Changes to an antibody Fv modelled against ribonuclease P protein

The target was the ribonuclease P protein component from Nitrosomonas.

Target sequence (residues unprefixed): MNFKCQLSGDLLQIYTKPNGLGYARLGLIVSKKFERHATRRNRIKRILRETFRRKRGGDKIKEMDWLIRLRRPMIKSESKGLVTEMQLLMLELSDVTINN

Starting Fv (heavy chain H: and light chain L:, each numbered sequentially): VH: QVQLPESGPRLVKPSETLSLTCSVSGESINARFTKWTWIRQHPGKGLEWIGNIYGPPIAYYSPSLKTRLTISIDTSKNQFYLRLNSATAADTAVYYCARGTRLSESSSMHLPFMDVWGQGTTVTVSS VL: DIVMTQSPLSLPVTPGEPASISCRSSQSLDIFGVPADLDWYLQKPGQSPQLLIYLGSNRFSGVPDRFSGSGSGTYFTLKISRVEAEDVGVYYCMQDYESPPTFGQGTKVEIK

Predicted starting complex, target first:
């Protein structure tokens, strides 16, 4: 099933699609091209998962599949910006009404 | 309907700041999911993305230019701006502003990427 | 940065005949279940660029159906089924799959 909605930022692209499951699912893509070391890729993924979890605890996350992709290289000092951007993009996407 | 005229000095001296304004008419610069973009085209060459901005004011810059580049927005004037510090002859180009979308929906009539362009303004960096 | 390479760079055409322009990306633009973020623009002589095709194959509003886009992975094609005199200009592909967005070098279409 194709993703129906996407929203772009600087570091991230976020995609959503309905899933019919009654809960949200999270997929993450952090390419070897942007970070060659597996341990650093796992750190970025961990940051994104924690941000997703905290958003869920505050407001109900739409019950959809969420795919979040890093779209450029990121340096360690940008970790706070990554969290801020993800939170903004998820908030913006939560307000989208998908029309047929 | 939507128009994006560019304005600013056409001649800039080396080491000075290149400054341009894009005036948005026919819609609000605060339209949801819209991004406002600067593109340039060097003489006889192709197109180069410079950067964009959207609200809340969040700007993104070309890596090759970002140390010299500022893009900003003034919602009360319905305008967005390009400032490129320390201009050199390599910055001589036609500069375009463009409207784009940050949101793409496969089944909706949302705005596509860079669907409205300004007419372009030529900026020459020369002594 | 993703390098977009267009072919041919110059395309002389006879009105009424088909034309085909290719664009190759230095990396795959594919994500399973996600349309490729590949656009086509036309810059007519003395004019600003205008959008023709977005997300690989979607015609922008008002673009004649003689224009079509296709492709996936690293290879994308713009086709004009029957070239008209008004179709002359420089065609650019652009990716926004990864930052920064990058354009191909352009294909100049002209009447021979």
């Amino acid at each position: 099933m194709n993703f129906k909605c996407q929203l772009s930022g600087d570091l991230l692209q976020i995609y959503t699609k309905p899933n019919g499951l009654g809960y949200a699912r999270l997929g993450l893509i952090v390419s070897k091209k942007f970070e060659r070391h597996a341990t650093r890729r796992n750190r970025i993924k961990r940051i994104l998962r924690e941000t997703f979890r905290r958003k869920r605890g505050g407001d109900k996350i739409k019950e959809m599949d969420w795919l979040i992709r890093l779209r450029r290289p990121m340096i360690k000092s940008e970790s706070k910006g990554l969290v801020t951007e993800m939170q903004l993009l998820m908030l913006e996407l939560s307000d989208v009404t998908i029309n047929n | 309907q939507v128009q994006l005229p560019e304005s600013g000095p056409r001649l800039v001296k080396p080491s000075e700041t290149l400054s341009l304004t894009c005036s948005v008419s026919g819609e609000s610069i605060n339209a949801r999911f819209t991004k406002w973009t600067w593109i340039r085209q060097h003489p006889g060459k192709g197109l180069e993305w410079i950067g964009n901005i959207y609200g809340p004011p969040i700007a993104y810059y070309s890596p090759s230019l970002k140390t010299r580049l500022t893009i900003s927005i003034d919602t009360s004037k319905n305008q967005f701006y390009l400032r490129l510090n320390s201009a050199t002859a390599a910055d001589t180009a036609v500069y375009y502003c463009a409207r784009g979308t940050r949101l793409s929906e496969s089944s909706s009539m949302h705005l596509p990427f860079m669907d409205v362009w300004g007419q372009g303004t030529t900026v020459t960096v020369s002594s | 940065d993703i390098v977009m390479t267009q072919s041919p760079l110059s395309l002389p055409v006879t009105p009424g005949e088909p034309a085909s322009i290719s664009c190759r990306s230095s990396q795959s633009l594919d994500i399973f279940g996600v349309p490729a973020d590949l656009d086509w623009y036309l810059q007519k002589p003395g004019q600003s660029p205008q959008l023709l095709i977005y997300l690989g194959s979607n015609r922008f509003s008002g673009v004649p159906d003689r224009f079509s886009g296709s492709g996936s992975g690293t290879y994308f094609t713009l086709k004009i089924s029957r070239v008209e005199a008004e179709d002359v200009g420089v065609y650019y592909c652009m990716q926004d799959y990864e930052s920064p967005p990058t354009f191909g070098q352009g294909t100049k279409v002209e009447i021979k």

All structures, and every judgement of whether a change helped, harmed or preserved binding, were computed rather than measured.

Trial 1 made the change H:Y60K in CDR-H2 of the starting design, the first baseline. The tyrosine lay against G9 and D10 and hydrogen-bonded to the D10 backbone. Introducing the lysine greatly lowered predicted affinity, and no reliable binding arrangement emerged. A positive charge near D10 apparently could not replace the broad ring and its hydroxyl.

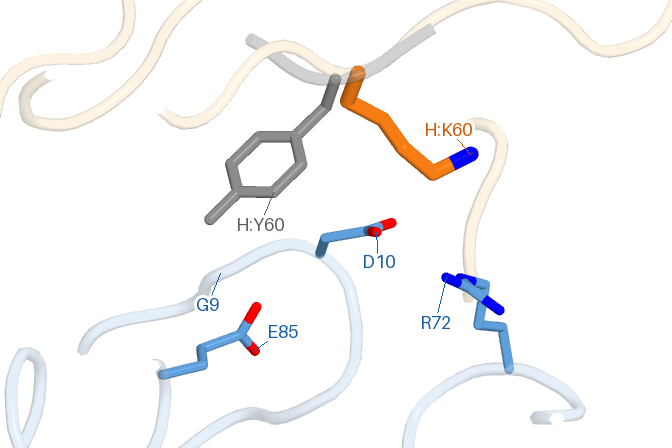
H:Y60K near G9, D10, R72 and E85, with the old side chain gray, the new one orange and target residues blue. In every panel, a dashed line is a polar contact in that particular model; the text goes by what most predictions agree on, which may be fewer bonds.

Trial 2 combined H:I58E/H:R102S/L:I31D. H:I58 grazed L88, and L:I31 rested on Y15 and R69. H:R102, in CDR-H3, contacted L7, hydrogen-bonded to the S8 backbone and formed a salt bridge with E92. Applied to this binder, the set was predicted to be highly detrimental, leaving its placement uncertain. Losing the salt bridge and charging two nonpolar positions could each have contributed.

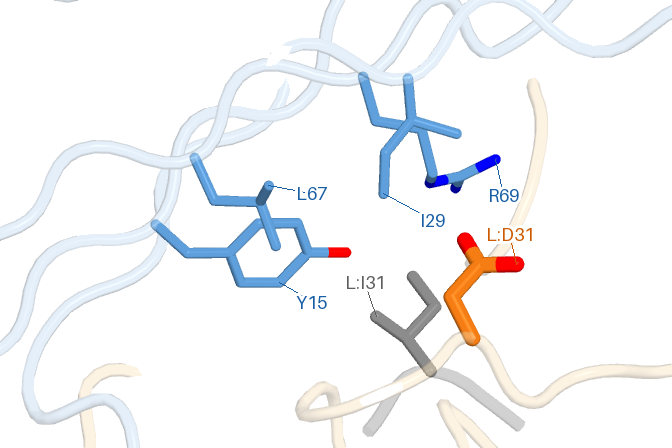
L:I31D beside Y15, I29, L67 and R69.

Trial 3 tested H:L103N/L:G33K/L:Y97D. H:L103 touched V96, L:G33 made a main-chain hydrogen bond with F3, and L:Y97 lay against R69 while bonding to it through the backbone. The takeaway was that predicted binding deteriorated sharply, with no dependable model of the complex. Removing two packing side chains and a flexible glycine together left the cause unresolved.

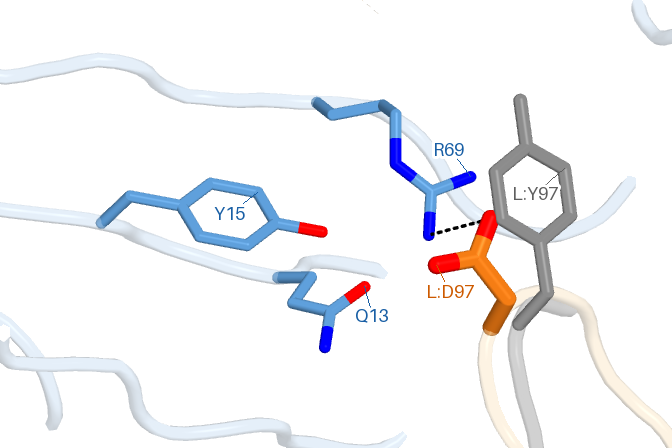
L:Y97D beside Q13, Y15 and R69.

Trial 4 introduced H:R102V/L:Q27Y/L:G33D. The arginine engaged L7, S8 and E92, the CDR-L1 glutamine hydrogen-bonded to K33, and the glycine paired with the F3 backbone. Owing to these changes, the modelled complex weakened greatly and had no well-defined geometry. Valine cannot form the E92 salt bridge, although either light-chain change might also have been responsible.

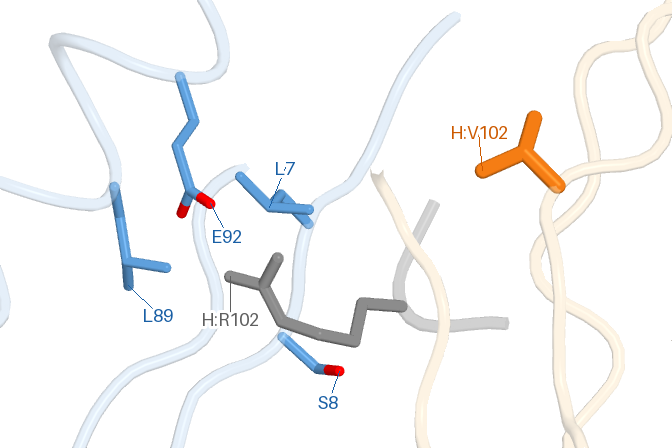
H:R102V laid onto the earlier design's pose, with L7, S8, L89 and E92.

Trial 5 comprised H:F33V/L:V34D/L:S99D. H:F33, in CDR-H1, sat against L7, E92 and V96, and L:V34 against F3 and Y15. L:S99, in CDR-L3, shared a main-chain hydrogen bond with R71 and touched R72. Introducing the set lowered predicted affinity severely, and the Fv could not be placed reliably. A smaller side chain at H:33 and a charge beside two aromatic rings were plausible costs, but none of the changes was separated here.

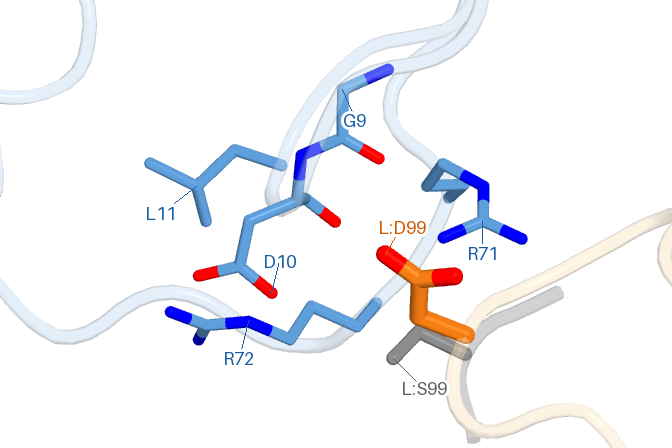
L:S99D from the triple variant, laid onto the earlier design's pose near G9, D10, L11, R71 and R72.

Trial 6 took L:S99D alone, replacing the serine that adjoined R71 and R72. It was predicted to be highly detrimental to binding, again without a trustworthy arrangement. Despite the two arginines, the site may have been too tight for aspartate or too near the acidic D10. This change could thus account for the loss in trial 5, leaving the other two unjudged.

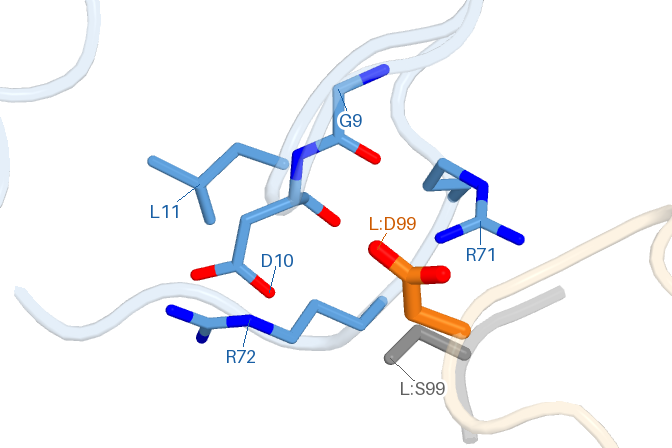
L:S99D alone, laid onto the earlier design's pose near G9, D10, L11, R71 and R72.

Trial 7 applied H:F33L/H:I58L/L:Y97D. The original residues respectively covered L7, E92 and V96, brushed L88, and lay along R69. In the prediction, binding deteriorated greatly and the docking was uncertain. Both heavy-chain changes were conservative and L:Y97D recurred from trial 3, which suggested, without proving, that R69 preferred a ring to a short acid.

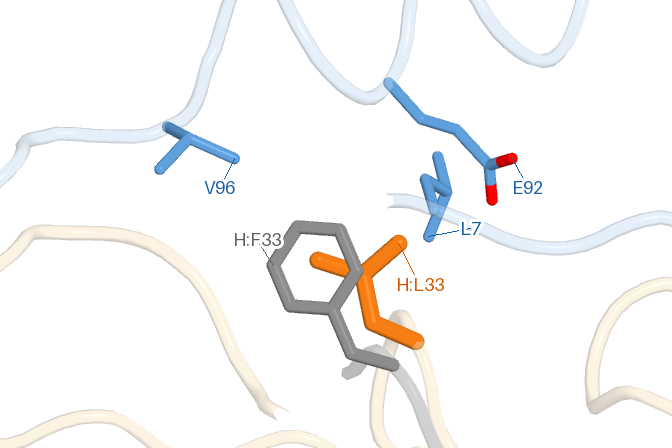
H:F33L laid onto the earlier design's pose, with L7, E92 and V96.

Trial 8 examined H:G100H/H:H110I/L:Y97F. Neither CDR-H3 residue had a persistent target contact, while the CDR-L3 tyrosine lay along R69. With these changes the modelled complex strengthened greatly, and the variant became the baseline. The Fv shifted on the target, and H:I110 settled against C5, L7, L93 and V96. L:F97 kept both interactions with R69, and H:H100 made no lasting contact. H:Y60 exchanged its bond to the D10 backbone for one to E85, while L:S99 gained hydrogen bonds to R71 and the D10 backbone. Covering a hydrophobic patch with isoleucine was the likeliest explanation, though it was not isolated.

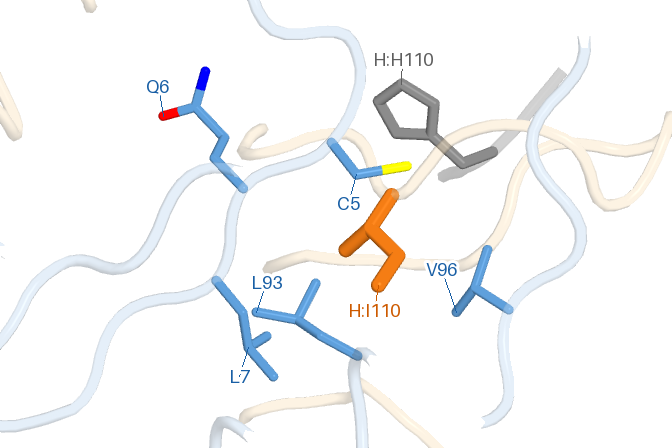
H:H110I with C5, Q6, L7, L93 and V96, the old binder laid onto the new pose.

Trial 9 brought together H:K35D/H:S108F/L:F32V. H:K35 hydrogen-bonded to S8, H:S108 skimmed C5 and the stretch from V96 to N99, and L:F32 had no consistent partner. Introducing them lowered predicted affinity. H:D35 only grazed S8, H:F108 reached N100, and L:V32 remained unengaged. H:R102 gained contacts with L7 and E92, and L:D37 bonded to Q6, but the new hydrogen bonds of H:Y60 and L:S99 disappeared. These losses, with that of the bond to S8, probably outweighed the gains.

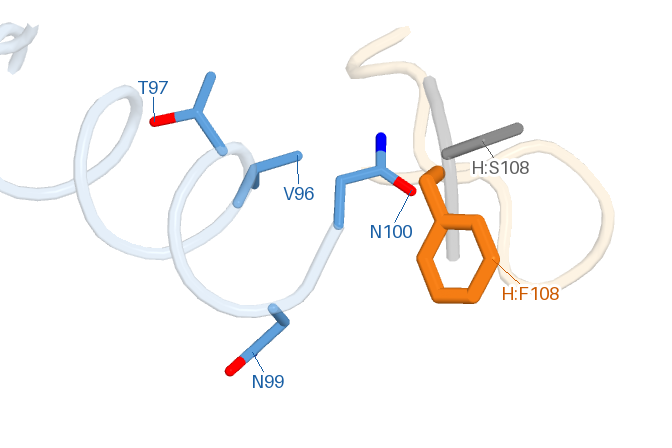
H:S108F beside V96, T97, N99 and N100.

Trial 10 made the change H:F33K, where the ring now rested on E92 and V96. It was predicted to be roughly neutral for binding and was not carried forward. The lysine lay along E92, hydrogen-bonded to its backbone and formed salt bridges with E92 and D95. Charge pairing at this acidic edge seemingly made up for the lost contact with V96.

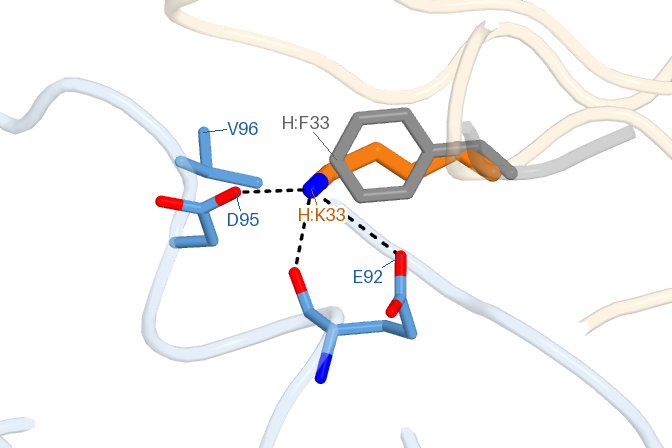
H:F33K beside E92, D95 and V96.

Trial 11 tested L:I31F, at a CDR-L1 position touching Y15, I29 and R69. The takeaway was that predicted binding improved, and the change joined the baseline. The phenylalanine kept all three partners and added L67, probably because the larger ring covered this mostly nonpolar strand surface more fully. L:F32 also reached L67 and H:R102 regained its salt bridge with E92, while H:F33 lost V96.

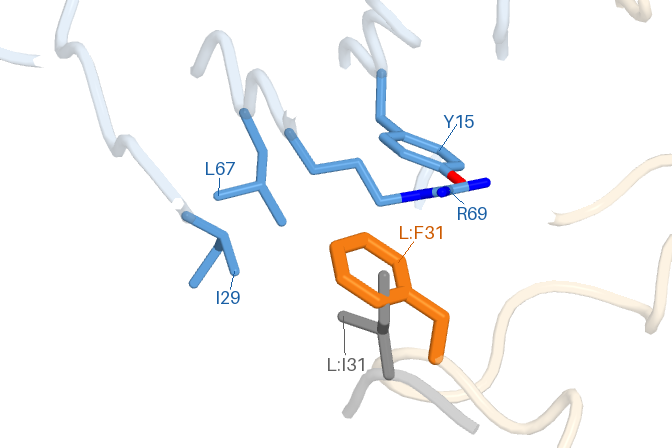
L:I31F beside Y15, I29, L67 and R69.

Trial 12 combined H:S104N/H:S108E/L:F32L. Neither serine was in regular contact with the target, whereas L:F32 now lay against M1, I29 and L67. Owing to the set, the modelled complex weakened. H:N104 found no partner, H:E108 only brushed K4, C5, V96 and N100, and L:L32 kept just a marginal hold on the three residues the ring had covered. Looser hydrophobic packing was a reasonable, though unisolated, cause.

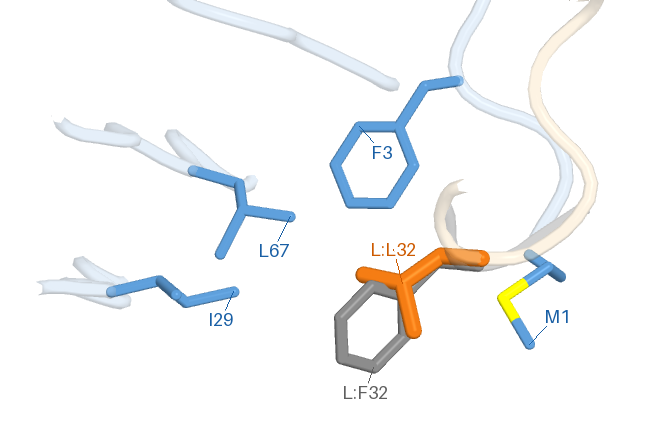
L:F32L beside M1, F3, I29 and L67.

Trial 13 introduced H:R102I/H:E105D/L:E98D. H:R102 contacted L7 and paired with E92, H:E105 touched V96, and L:E98 paired with K33 while resting on F34. These changes lowered predicted affinity greatly, and no convincing complex formed in the model. Two salt bridges were at stake, since isoleucine carries no charge and the shorter aspartate may have fallen short of K33.

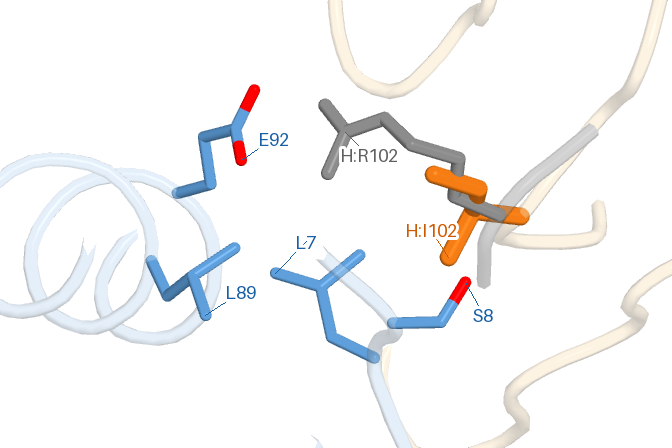
H:R102I laid onto the earlier design's pose, with L7, S8, L89 and E92.

Trial 14 took H:K35Q alone. In this baseline the CDR-H1 lysine lay close to the like charge of R71. Applied to the binder, the change was predicted to be highly detrimental, leaving the binding mode unresolved. Relieving repulsion might have been expected to help, so that contact did not explain the result. The lysine's bond to S8, seen in an earlier baseline, hinted at a role that glutamine could not fill.

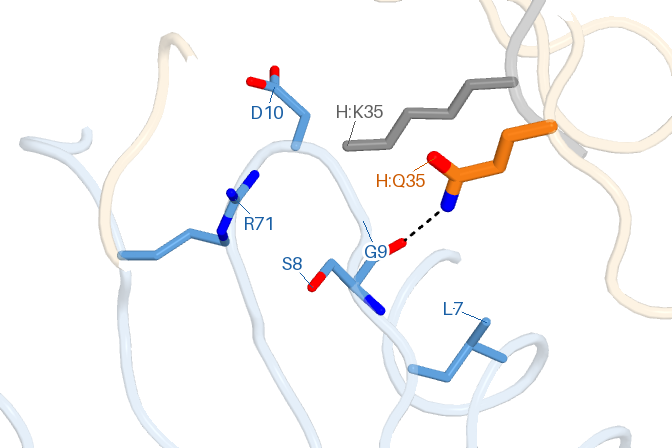
H:K35Q near L7, S8, G9, D10 and R71.

Trial 15 comprised H:K35R/H:R102F/L:V34L. The lysine neighboured R71, the arginine engaged L7 and E92, and the valine sat against F3 and Y15. Predicted binding deteriorated sharply, with no settled position for the Fv. Charge was kept at H:35 but removed at H:102, and bulkier residues at H:35 and L:34 may have crowded the interface. Their separate effects were unknown.

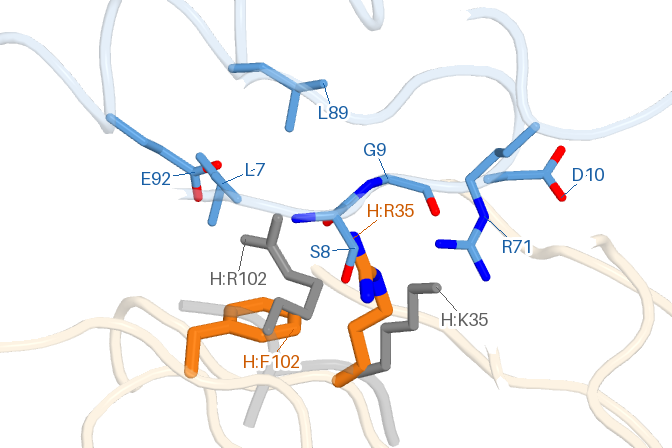
H:R102F and H:K35R laid onto the earlier design's pose, with L7, S8, G9, D10, R71, L89 and E92.

Trial 16 applied H:G55F/H:R102D/H:S104K. The CDR-H2 glycine lightly touched L88, the arginine held L7 and E92, and the serine had no stable partner. Owing to these changes, the modelled complex weakened greatly. H:F55 met E92, but neither H:D102 nor H:K104 engaged the target. H:R32 paired with E92 and touched D95, and H:F33 recovered V96, while L:S99 lost hydrogen bonds to D10 and R71. Charge reversal near E92 plausibly disturbed the fit, although the added ring could also have done so.

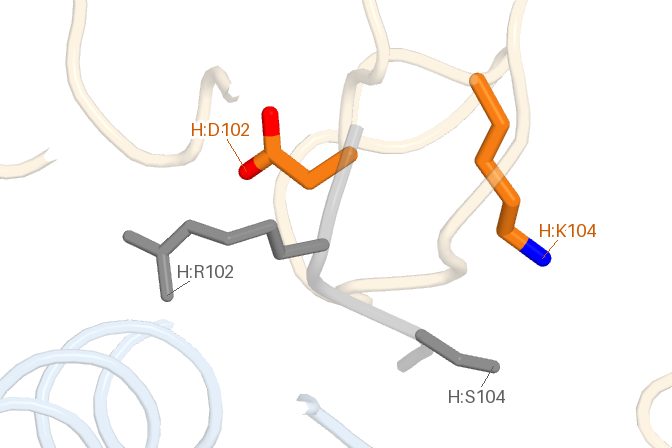
H:R102D and H:S104K, the old binder laid onto the new pose, with no target residue near enough to draw.

Trial 17 examined H:M109R/H:L111T/H:P112N, at three CDR-H3 positions without sustained target contact. Introducing them raised predicted affinity, and all three entered the baseline. H:N112 lay against L7 and hydrogen-bonded to both the side chain and backbone of S8. H:R109 skimmed K4 and C5, H:T111 skimmed Q6 and L7, and H:P56 gained contact with T84. The asparagine offered bonds that proline could not and was the most evident contributor, but the three may have reshaped the loop together.

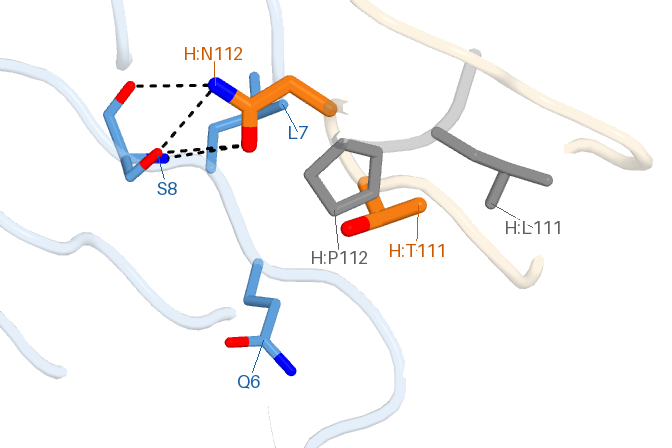
H:P112N and H:L111T with Q6, L7 and S8, the old binder laid onto the new pose.

Trial 18 tested H:K35Q/H:R102T/L:F32L. H:K35, still near R71, now hydrogen-bonded to S8 and the backbones of S8 and G9. H:R102 formed a salt bridge with E92 and bonded to the backbones of E92 and D95, and L:F32 covered M1 and I29. The set was predicted to be highly detrimental and yielded no reliable complex. H:K35Q had already been costly alone, and the other changes probably sacrificed further contacts.

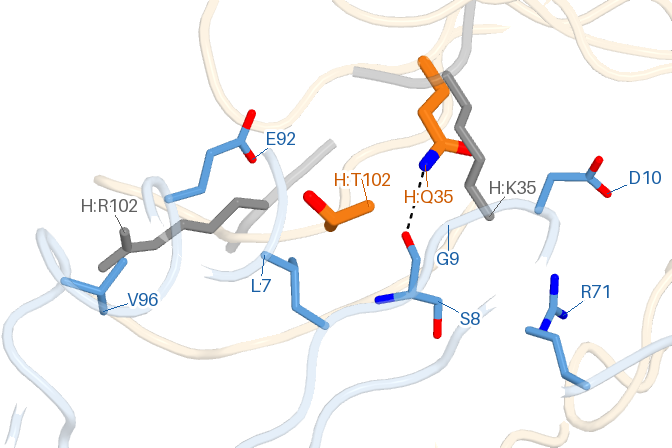
H:R102T and H:K35Q near L7, S8, G9, D10, R71, E92 and V96.

The best design was that of trial 17, carrying H:G100H/H:M109R/H:H110I/H:L111T/H:P112N/L:I31F/L:Y97F. It was predicted to bind far better than the start, with a confidently modelled interface.

Final Fv: VH: QVQLPESGPRLVKPSETLSLTCSVSGESINARFTKWTWIRQHPGKGLEWIGNIYGPPIAYYSPSLKTRLTISIDTSKNQFYLRLNSATAADTAVYYCARHTRLSESSSRITNFMDVWGQGTTVTVSS VL: DIVMTQSPLSLPVTPGEPASISCRSSQSLDFFGVPADLDWYLQKPGQSPQLLIYLGSNRFSGVPDRFSGSGSGTYFTLKISRVEAEDVGVYYCMQDFESPPTFGQGTKVEIK

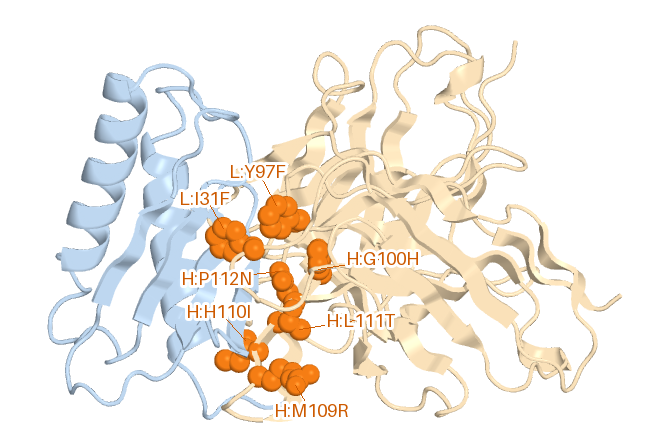
The whole final complex, with the target pale blue, the binder pale orange and side chains differing from the start as orange spheres.

The predictions favored hydrophobic side chains on two target surfaces. H:I110 covered C5, L7 and L93, while L:F31, L:F32 and L:V34 together covered M1, F3, Y15, I29, L67 and R69. The ring at L:31 was the only gain traced to a single change. Between these surfaces, S8 and G9 were served by hydrogen bonds from H:K35 and, for S8, from H:N112 and L:D96.

Charged target residues were matched by H:R102 and H:R32 at E92, L:D96 at R71 and L:E98 at K33. The favored design also had aromatic residues at H:60 beside D10 and R72, at H:54 beside E85 and L88, and at L:97 along R69, with a small serine at L:99. H:33 accepted either phenylalanine or lysine when compared directly.

The clearest changes to avoid were H:Y60K, H:K35Q and L:S99D, each predicted to be very damaging alone. Replacing H:R102 or L:G33, shrinking L:F32 and putting aspartate at L:31, L:34 or L:97 were also disfavored, though only ever in combination with other changes. Overall, the predictions favored keeping the existing polar anchors, extending nonpolar coverage and recruiting unengaged CDR-H3 positions, and nearby charge alone was a poor guide to what would help.